Side-chain replacements in a minibinder against a Nocardia protein

The target is an RNA polymerase sigma-70 region 4 domain-containing protein from Nocardia.

Target sequence: MPVVSPVVRVSGDISLVDCPPRSVRLPLPAADVLTAAARGRRPAIAELLRFTRVFVTGYCRAGLGTIRLSDELAVQVCEAVVGGWPAAHAAGRDFLEFAYSTARRAVRVCRYEVPSCSPLTPLTDLQREIVTLRVVLGLSVSETAAALRIPMLEVHRDSGRALKTLSARPHRRIA

Starting binder sequence: MTKEEFKNLLDFLKSVFEKMGLDFKDVEKEAEKILAESKEEKEVTDAGLEQLFIALRKAFFRN

Here is the predicted structure of the unmutated complex.
Amino acid sequence: MPVVSPVVRVSGDISLVDCPPRSVRLPLPAADVLTAAARGRRPAIAELLRFTRVFVTGYCRAGLGTIRLSDELAVQVCEAVVGGWPAAHAAGRDFLEFAYSTARRAVRVCRYEVPSCSPLTPLTDLQREIVTLRVVLGLSVSETAAALRIPMLEVHRDSGRALKTLSARPHRRIA
Amino acid sequence: MTKEEFKNLLDFLKSVFEKMGLDFKDVEKEAEKILAESKEEKEVTDAGLEQLFIALRKAFFRN
């Protein structure tokens, strides 16, 4: 049952990205680091930036499907998230919810202007987001629930439904 | 998850990676190992699925 358990090991520093990470995901900074970053403490901001770059880059790539455009967008989104965190923190927002909603908004604008997306999966929009956060980004159930502002039970249940749907039949290939 | 379901999931993931221009070879190698390790079982275990997702993330974020 300890599915993503080993990730909680040790320092969790971004400079350890070449170390043996089980999930290739940096852990979310602790609450005191998030608070210190909101107060302008430079080491905390650096730690937050390292996490945010990975999170936002992965989300943008999954959402846009092209590395060039997604990485350009991710730079802008990362700056918006880290720069906007003091105000969001003061407003009582959860960091993952804030980062996720910021990235999601940016990706939606880009997809509207560049209609390259194909409606290829039978997943609901929520299930797609859950799969992206849980599978691609490696967020825990609780982290995913916080980002999406839904109950953990719903994350768990829809994760299972999504995987069952994706594995139930051969998928059409688009040449 | 049955082995057939696992293979269907792999096909889906491969198509996503191909659309993104990402290399899927290492994920395929891991998937073959997972299937070989479950050769005498009807299903791929949750642990096997986790191994697949770890390989997927490594390939997705390969720098």

All structures and outcomes described here come from computation, and none has been measured experimentally.

The first design combines E5D and F53D and greatly underperforms the starting binder in silico. In that parent, E5 of helix 1 rests against target S167, and F53 of helix 3 against target V135. The variant has no reliable placement. A carboxylate beside valine is a plausible cause, but the replacements are not separated.

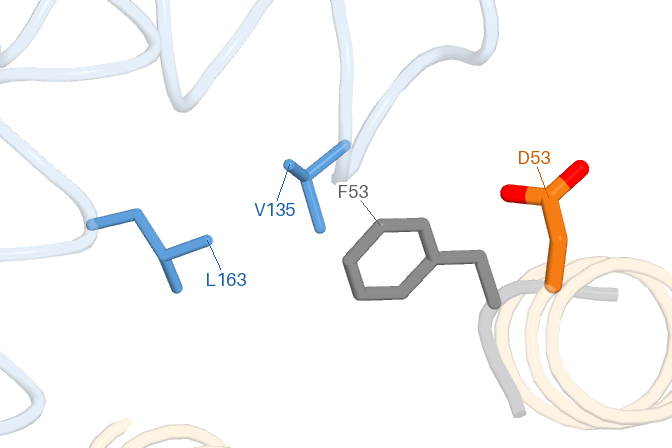
F53D near target V135 and L163, with the old side chain gray, the new one orange and target residues blue. Each close-up shows one of several predicted models, with close polar atoms joined by dashes; some don't hold up in repeat predictions, and the text doesn't count them.

L49D, in helix 3, is predicted to weaken binding sharply, leaving the complex unresolved. L49 makes no steady target contact, so lost contacts cannot explain this. The leucine may support the binder's fold, which a charged aspartate could disturb.

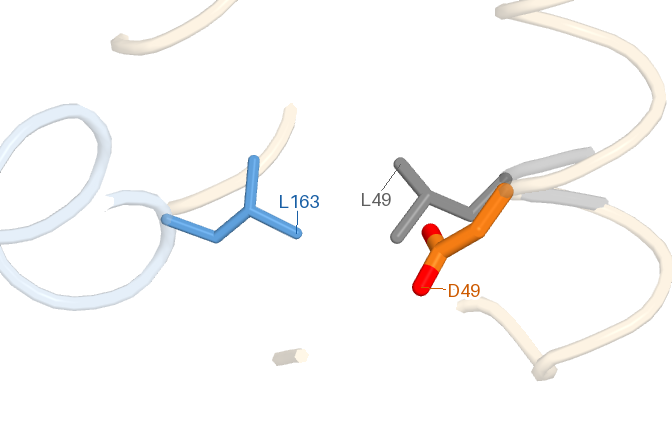
L49D overlaid on the parent's pose, near target L163.

K19M with F60L underperforms in silico. In helix 1, M19 keeps the lysine's contact with target L120 and adds P119. In helix 3, L60 retains target G58, V136 and a backbone hydrogen bond to R61, but loses the ring's packing against R61 and A62. The pose shifts: binder M20 gains target A62 and binder F53 gains target P20 and P21, while binder E5 and N8 leave target S167. Leucine may be too small here, although K19M could also contribute.

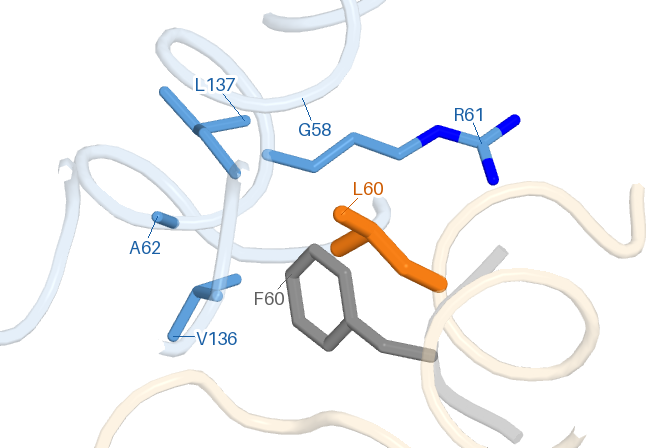
F60L among target G58, R61, A62 and V136.

Pairing E5Y with R57W is predicted to weaken binding greatly, and no dependable pose emerges. The parent's E5 touches target S167, while its R57, in helix 3, hydrogen-bonds to the backbone of target R134 and V135 and lies against V136 and G138. Tryptophan probably cannot reproduce those bonds, though either replacement could be responsible.

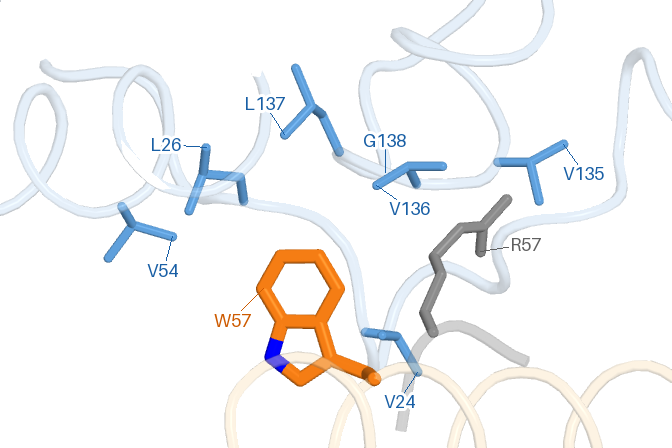
R57W beside target V135, V136, L137 and G138.

F60W outperforms the parent in silico and is carried forward. Like phenylalanine, W60 packs against target R61, A62 and V136 and keeps the backbone hydrogen bond to R61. The pose shifts, position 60 no longer packs against target G58, and binder I54 leaves target R22. These changes do not explain the gain, but the larger ring may cover this largely nonpolar patch better.

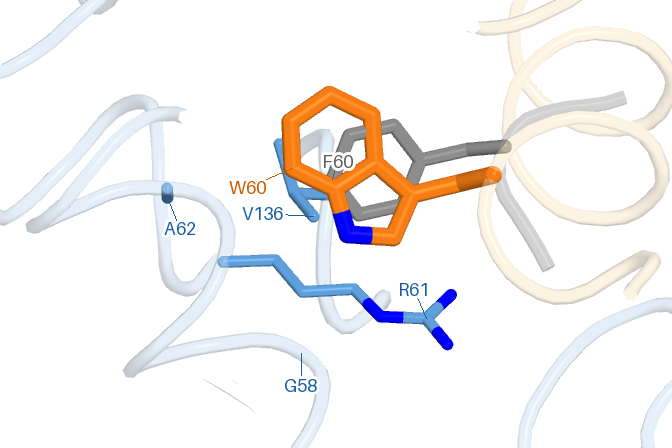
F60W with target G58, R61, A62 and V136.

With F61D, the design falls far below its new parent in silico and lacks a trustworthy pose. F61, at the end of helix 3, lies on target V54, T57 and G58. A short, charged side chain would probably be costly to bury against this uncharged helix surface.

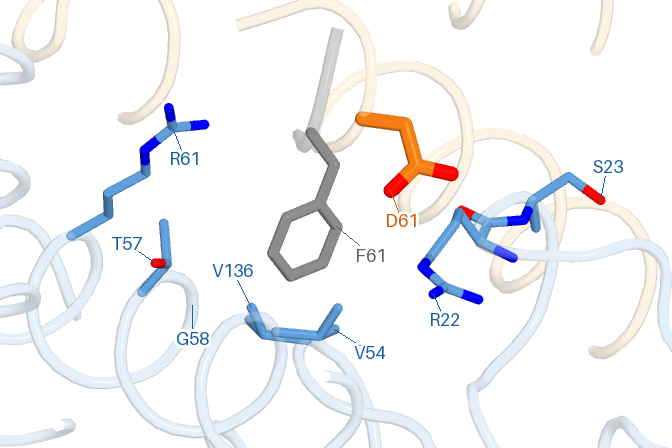
F61D overlaid on the parent's pose, near target V54, T57 and G58.

Together, K19R, M20H, L22R and I54M are predicted to weaken binding severely, with no settled placement. The parent's K19 only grazes target G65, and its I54 only grazes target S23 and V24. More seems at stake at binder M20, which packs against target R61 and G65, and at loop residue L22, which meets target I67. Polar replacements may spoil that packing, but none is isolated.

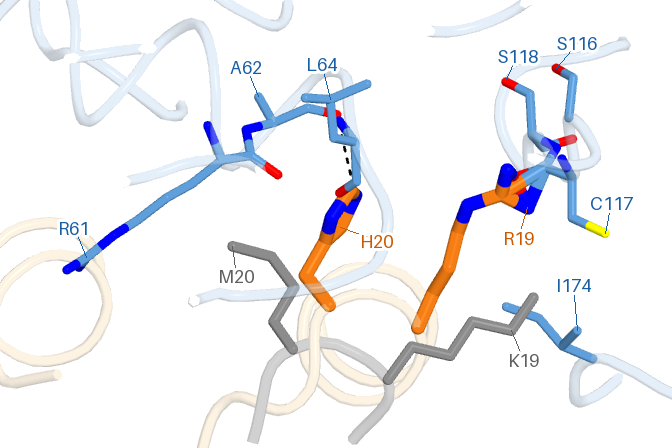
M20H and K19R with target R61, A62, L64 and S116 to S118.

R57M alone underperforms by a wide margin in silico, and its pose is uncertain. Methionine keeps a long, flexible chain but cannot donate the arginine's hydrogen bonds to the backbone of target R134 and V135. This suggests that the guanidinium group matters beyond simple packing.

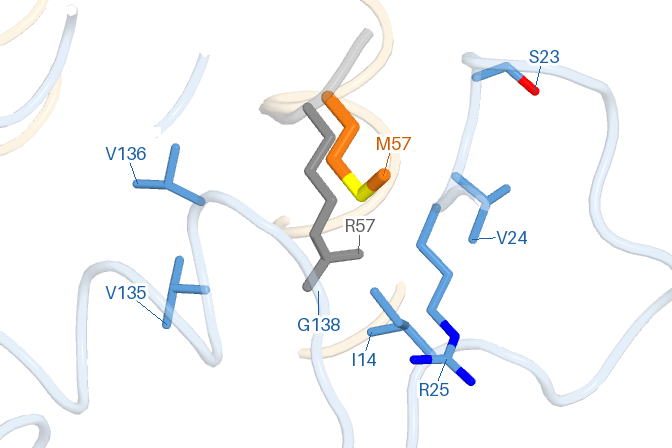
R57M overlaid on the parent's pose, near target V135, V136 and G138.

A design carrying E5Y, F12M, W60Y and N63D is predicted to weaken binding greatly and cannot be placed reliably. The replacements remove E5's salt bridge to target K164 in this parent, F12's ring from target L166, and W60's indole from target R61, A62 and V136. The binder's terminal N63 only brushes target R61. The loss cannot be assigned to any one change.

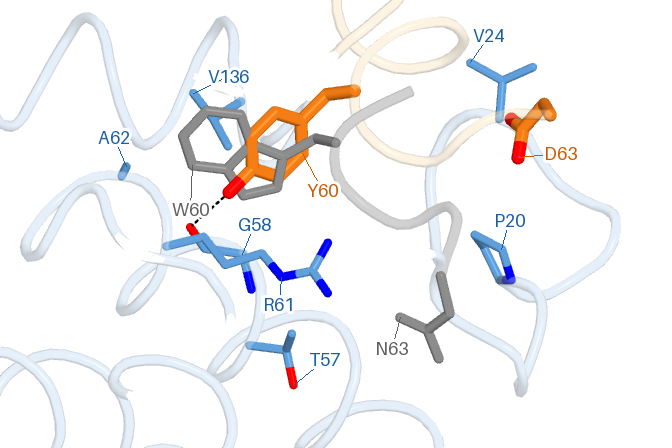
W60Y and N63D near target G58, R61, A62 and V136.

L9V, in helix 1, greatly underperforms in silico, giving no credible pose. The parent's leucine packs against target L166 and S167. Valine is shorter, branches at the beta carbon and favors helices less, so it may fit this contact poorly.

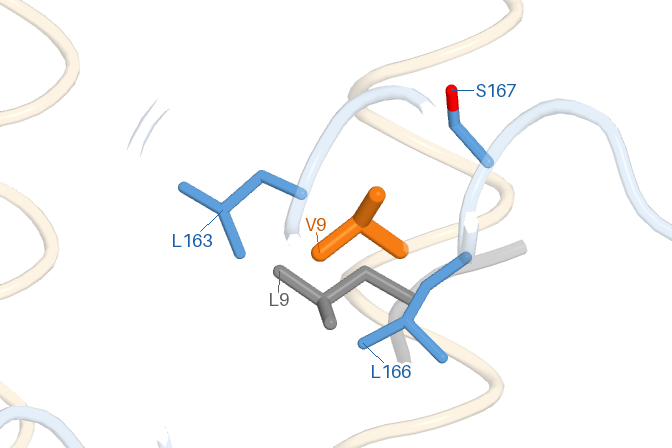
L9V beside target L163, L166 and S167.

E5K is predicted to weaken binding sharply, and the binder's position becomes uncertain. E5 touches target S167 and forms a salt bridge with K164. Lysine cannot keep that pairing and may offer nothing in its place.

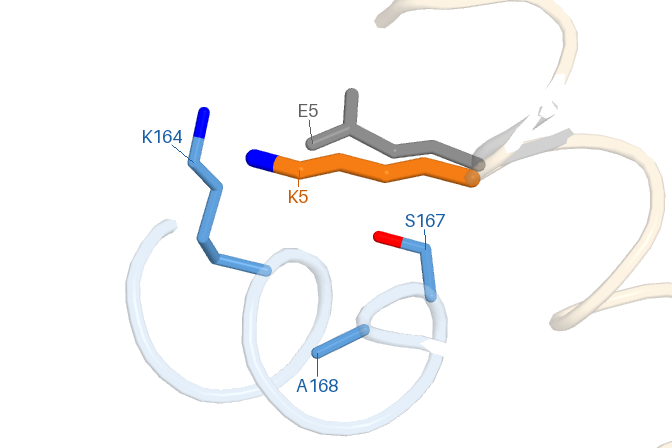
E5K overlaid on the parent's pose, near target K164, S167 and A168.

F12Y performs about as well as the parent in silico and is not retained. Both rings pack against target L166, so the added hydroxyl appears to be tolerated without benefit.

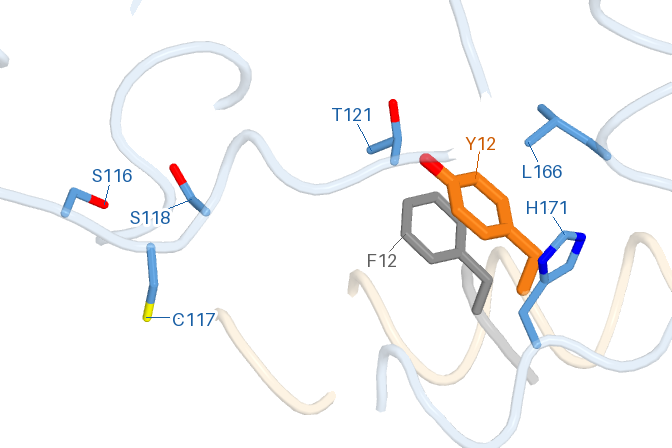
F12Y with target S118, T121, L166 and H171.

N8D, in helix 1, underperforms heavily in silico and yields no well-defined complex. N8 lies against target S167 and hydrogen-bonds to its backbone. Aspartate has nearly the same shape but lacks the amide donor, which that bond probably requires.

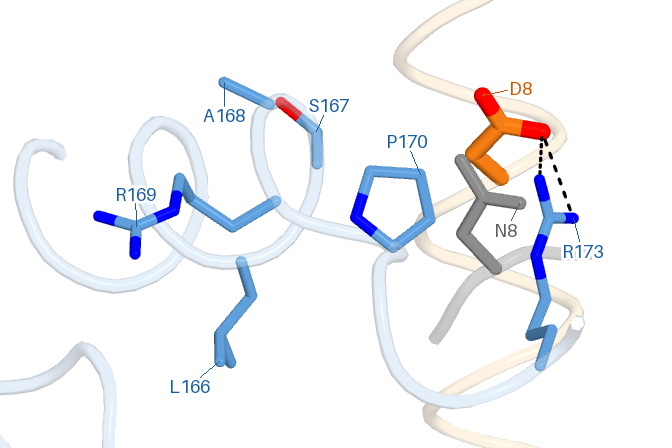
N8D near target L166, S167, A168 and R169.

E5R with L13F is predicted to strengthen binding, and this design becomes the parent. R5 gives up the salt bridge for hydrogen bonds to target S167 and the backbone of K164, while still packing against S167. In the same helix, F13 reaches target V135, whereas leucine had no steady contact. Binder V16 also gains target P119, and binder W60 hydrogen-bonds to the backbone of target G58. Arginine's reach and multiple donors may explain the contrast with lysine, but L13F could account for some or all of the gain.

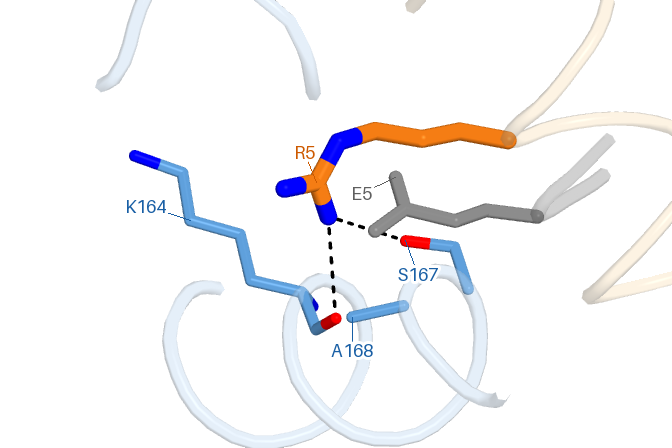
E5R beside target K164, S167 and A168.

L9I with M20Q is predicted to weaken binding greatly. I9 keeps target L166 but exchanges L163 for S167. Q20 trades methionine's packing against target R61 and G65 for hydrogen bonds to the backbone of R61 and L64. Binder R57 regains a backbone bond to target R134, but binder R5 loses its bond to target K164, and binder V16 and F53 leave target P119 and L163, respectively. The new bonds apparently do not offset the lost packing. Beta branching at position 9 is again a suspect, although it is not isolated here.

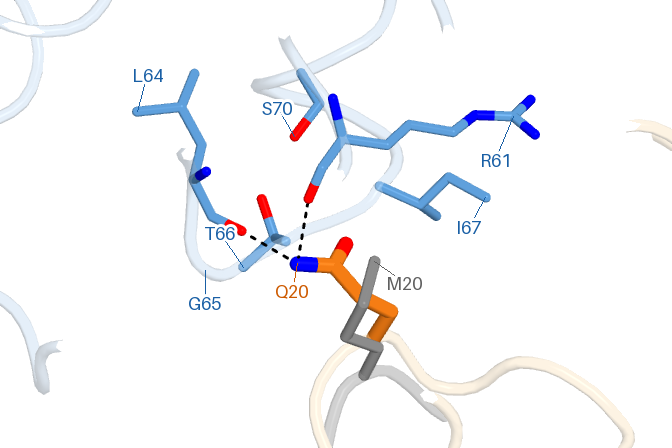
M20Q with target R61, L64, G65 and I67.

Combining E4D, K19Y, R57W and F61N gives a design that greatly underperforms in silico, without a convincing pose. The parent's E4 has no steady target contact, and its K19 only skims target C117 to P119. Likelier causes are removing the arginine that bonds to the backbone of target V135 and the ring that covers target V54, T57 and G58.

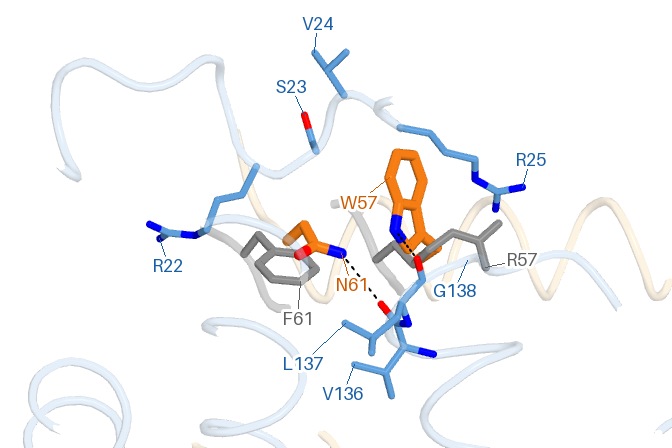
R57W and F61N near target R22, V24, V136 and G138.

The design with K19R, A31G, I54A and F61Q outperforms the parent in silico and replaces it. R19 turns a marginal contact into a hydrogen bond to the backbone of target P119. Q61 gives up the ring's packing against target T57 and G58 but stays on V54 and hydrogen-bonds to its backbone. A54 loses isoleucine's contact with target R22, and position 31, in helix 2, has no steady contact before or after. Binder L56 gains target V136, while binder R57 and R62 gain backbone bonds with target R134 and R61, respectively. The added hydrogen bonds plausibly help, but no single replacement can be credited.

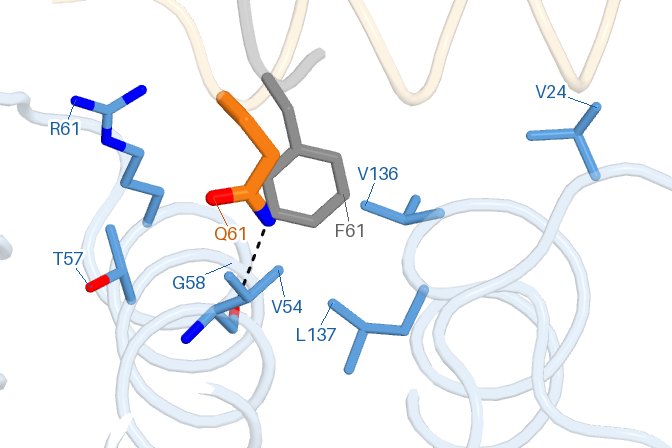
F61Q with target V54, T57 and G58.

Q61D is predicted to weaken binding sharply, leaving no reliable pose. Aspartate is shorter than glutamine and cannot donate a hydrogen bond to the backbone of target V54. As with F61D, a carboxylate seems ill-suited to this site.

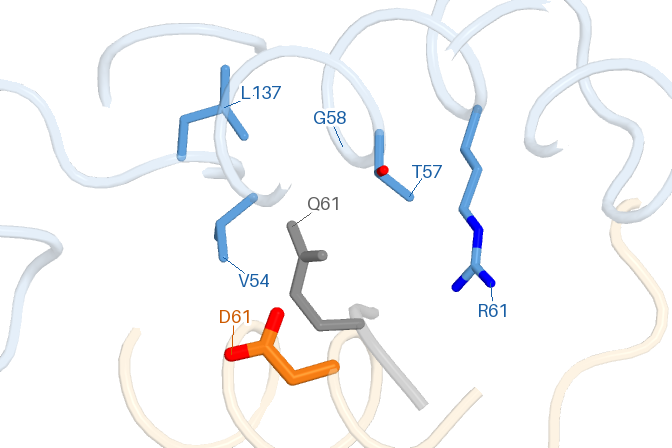
Q61D overlaid on the parent's pose, near target V54, T57 and G58.

The best design carries E5R, L13F, K19R, A31G, I54A, F60W and F61Q. It far outperforms the starting binder in silico, and its interface is predicted with confidence.

Final binder sequence: MTKERFKNLLDFFKSVFERMGLDFKDVEKEGEKILAESKEEKEVTDAGLEQLFAALRKAWQRN

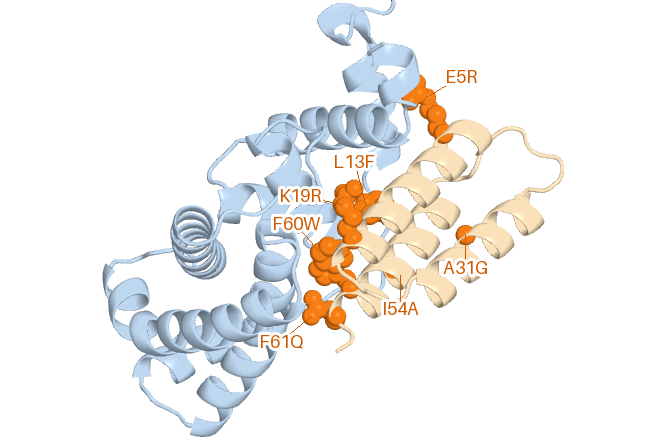
The final complex, with the target pale blue, the binder pale orange and side chains that differ from the start as orange spheres.

The predictions favor a binder that combines nonpolar packing with hydrogen bonds to the target's backbone. In helix 3, they favor R57 against target R134 and V135, and a large aromatic residue, preferably tryptophan, at position 60 against target G58, R61, A62 and V136. In helix 1, they favor N8 as a donor to target S167, and leucine at position 9 and phenylalanine or tyrosine at position 12 against target L166.

Support is less direct for R5, F13, R19 and Q61, which arrive alongside other replacements, and for nonpolar M20, L22 and F53, which meet target G65, I67 and V135, respectively, and are never changed alone. The predictions disfavor aspartate at binder positions 8, 49 and 61, lysine at 5, valine and possibly isoleucine at 9, and loss of the arginine at 57.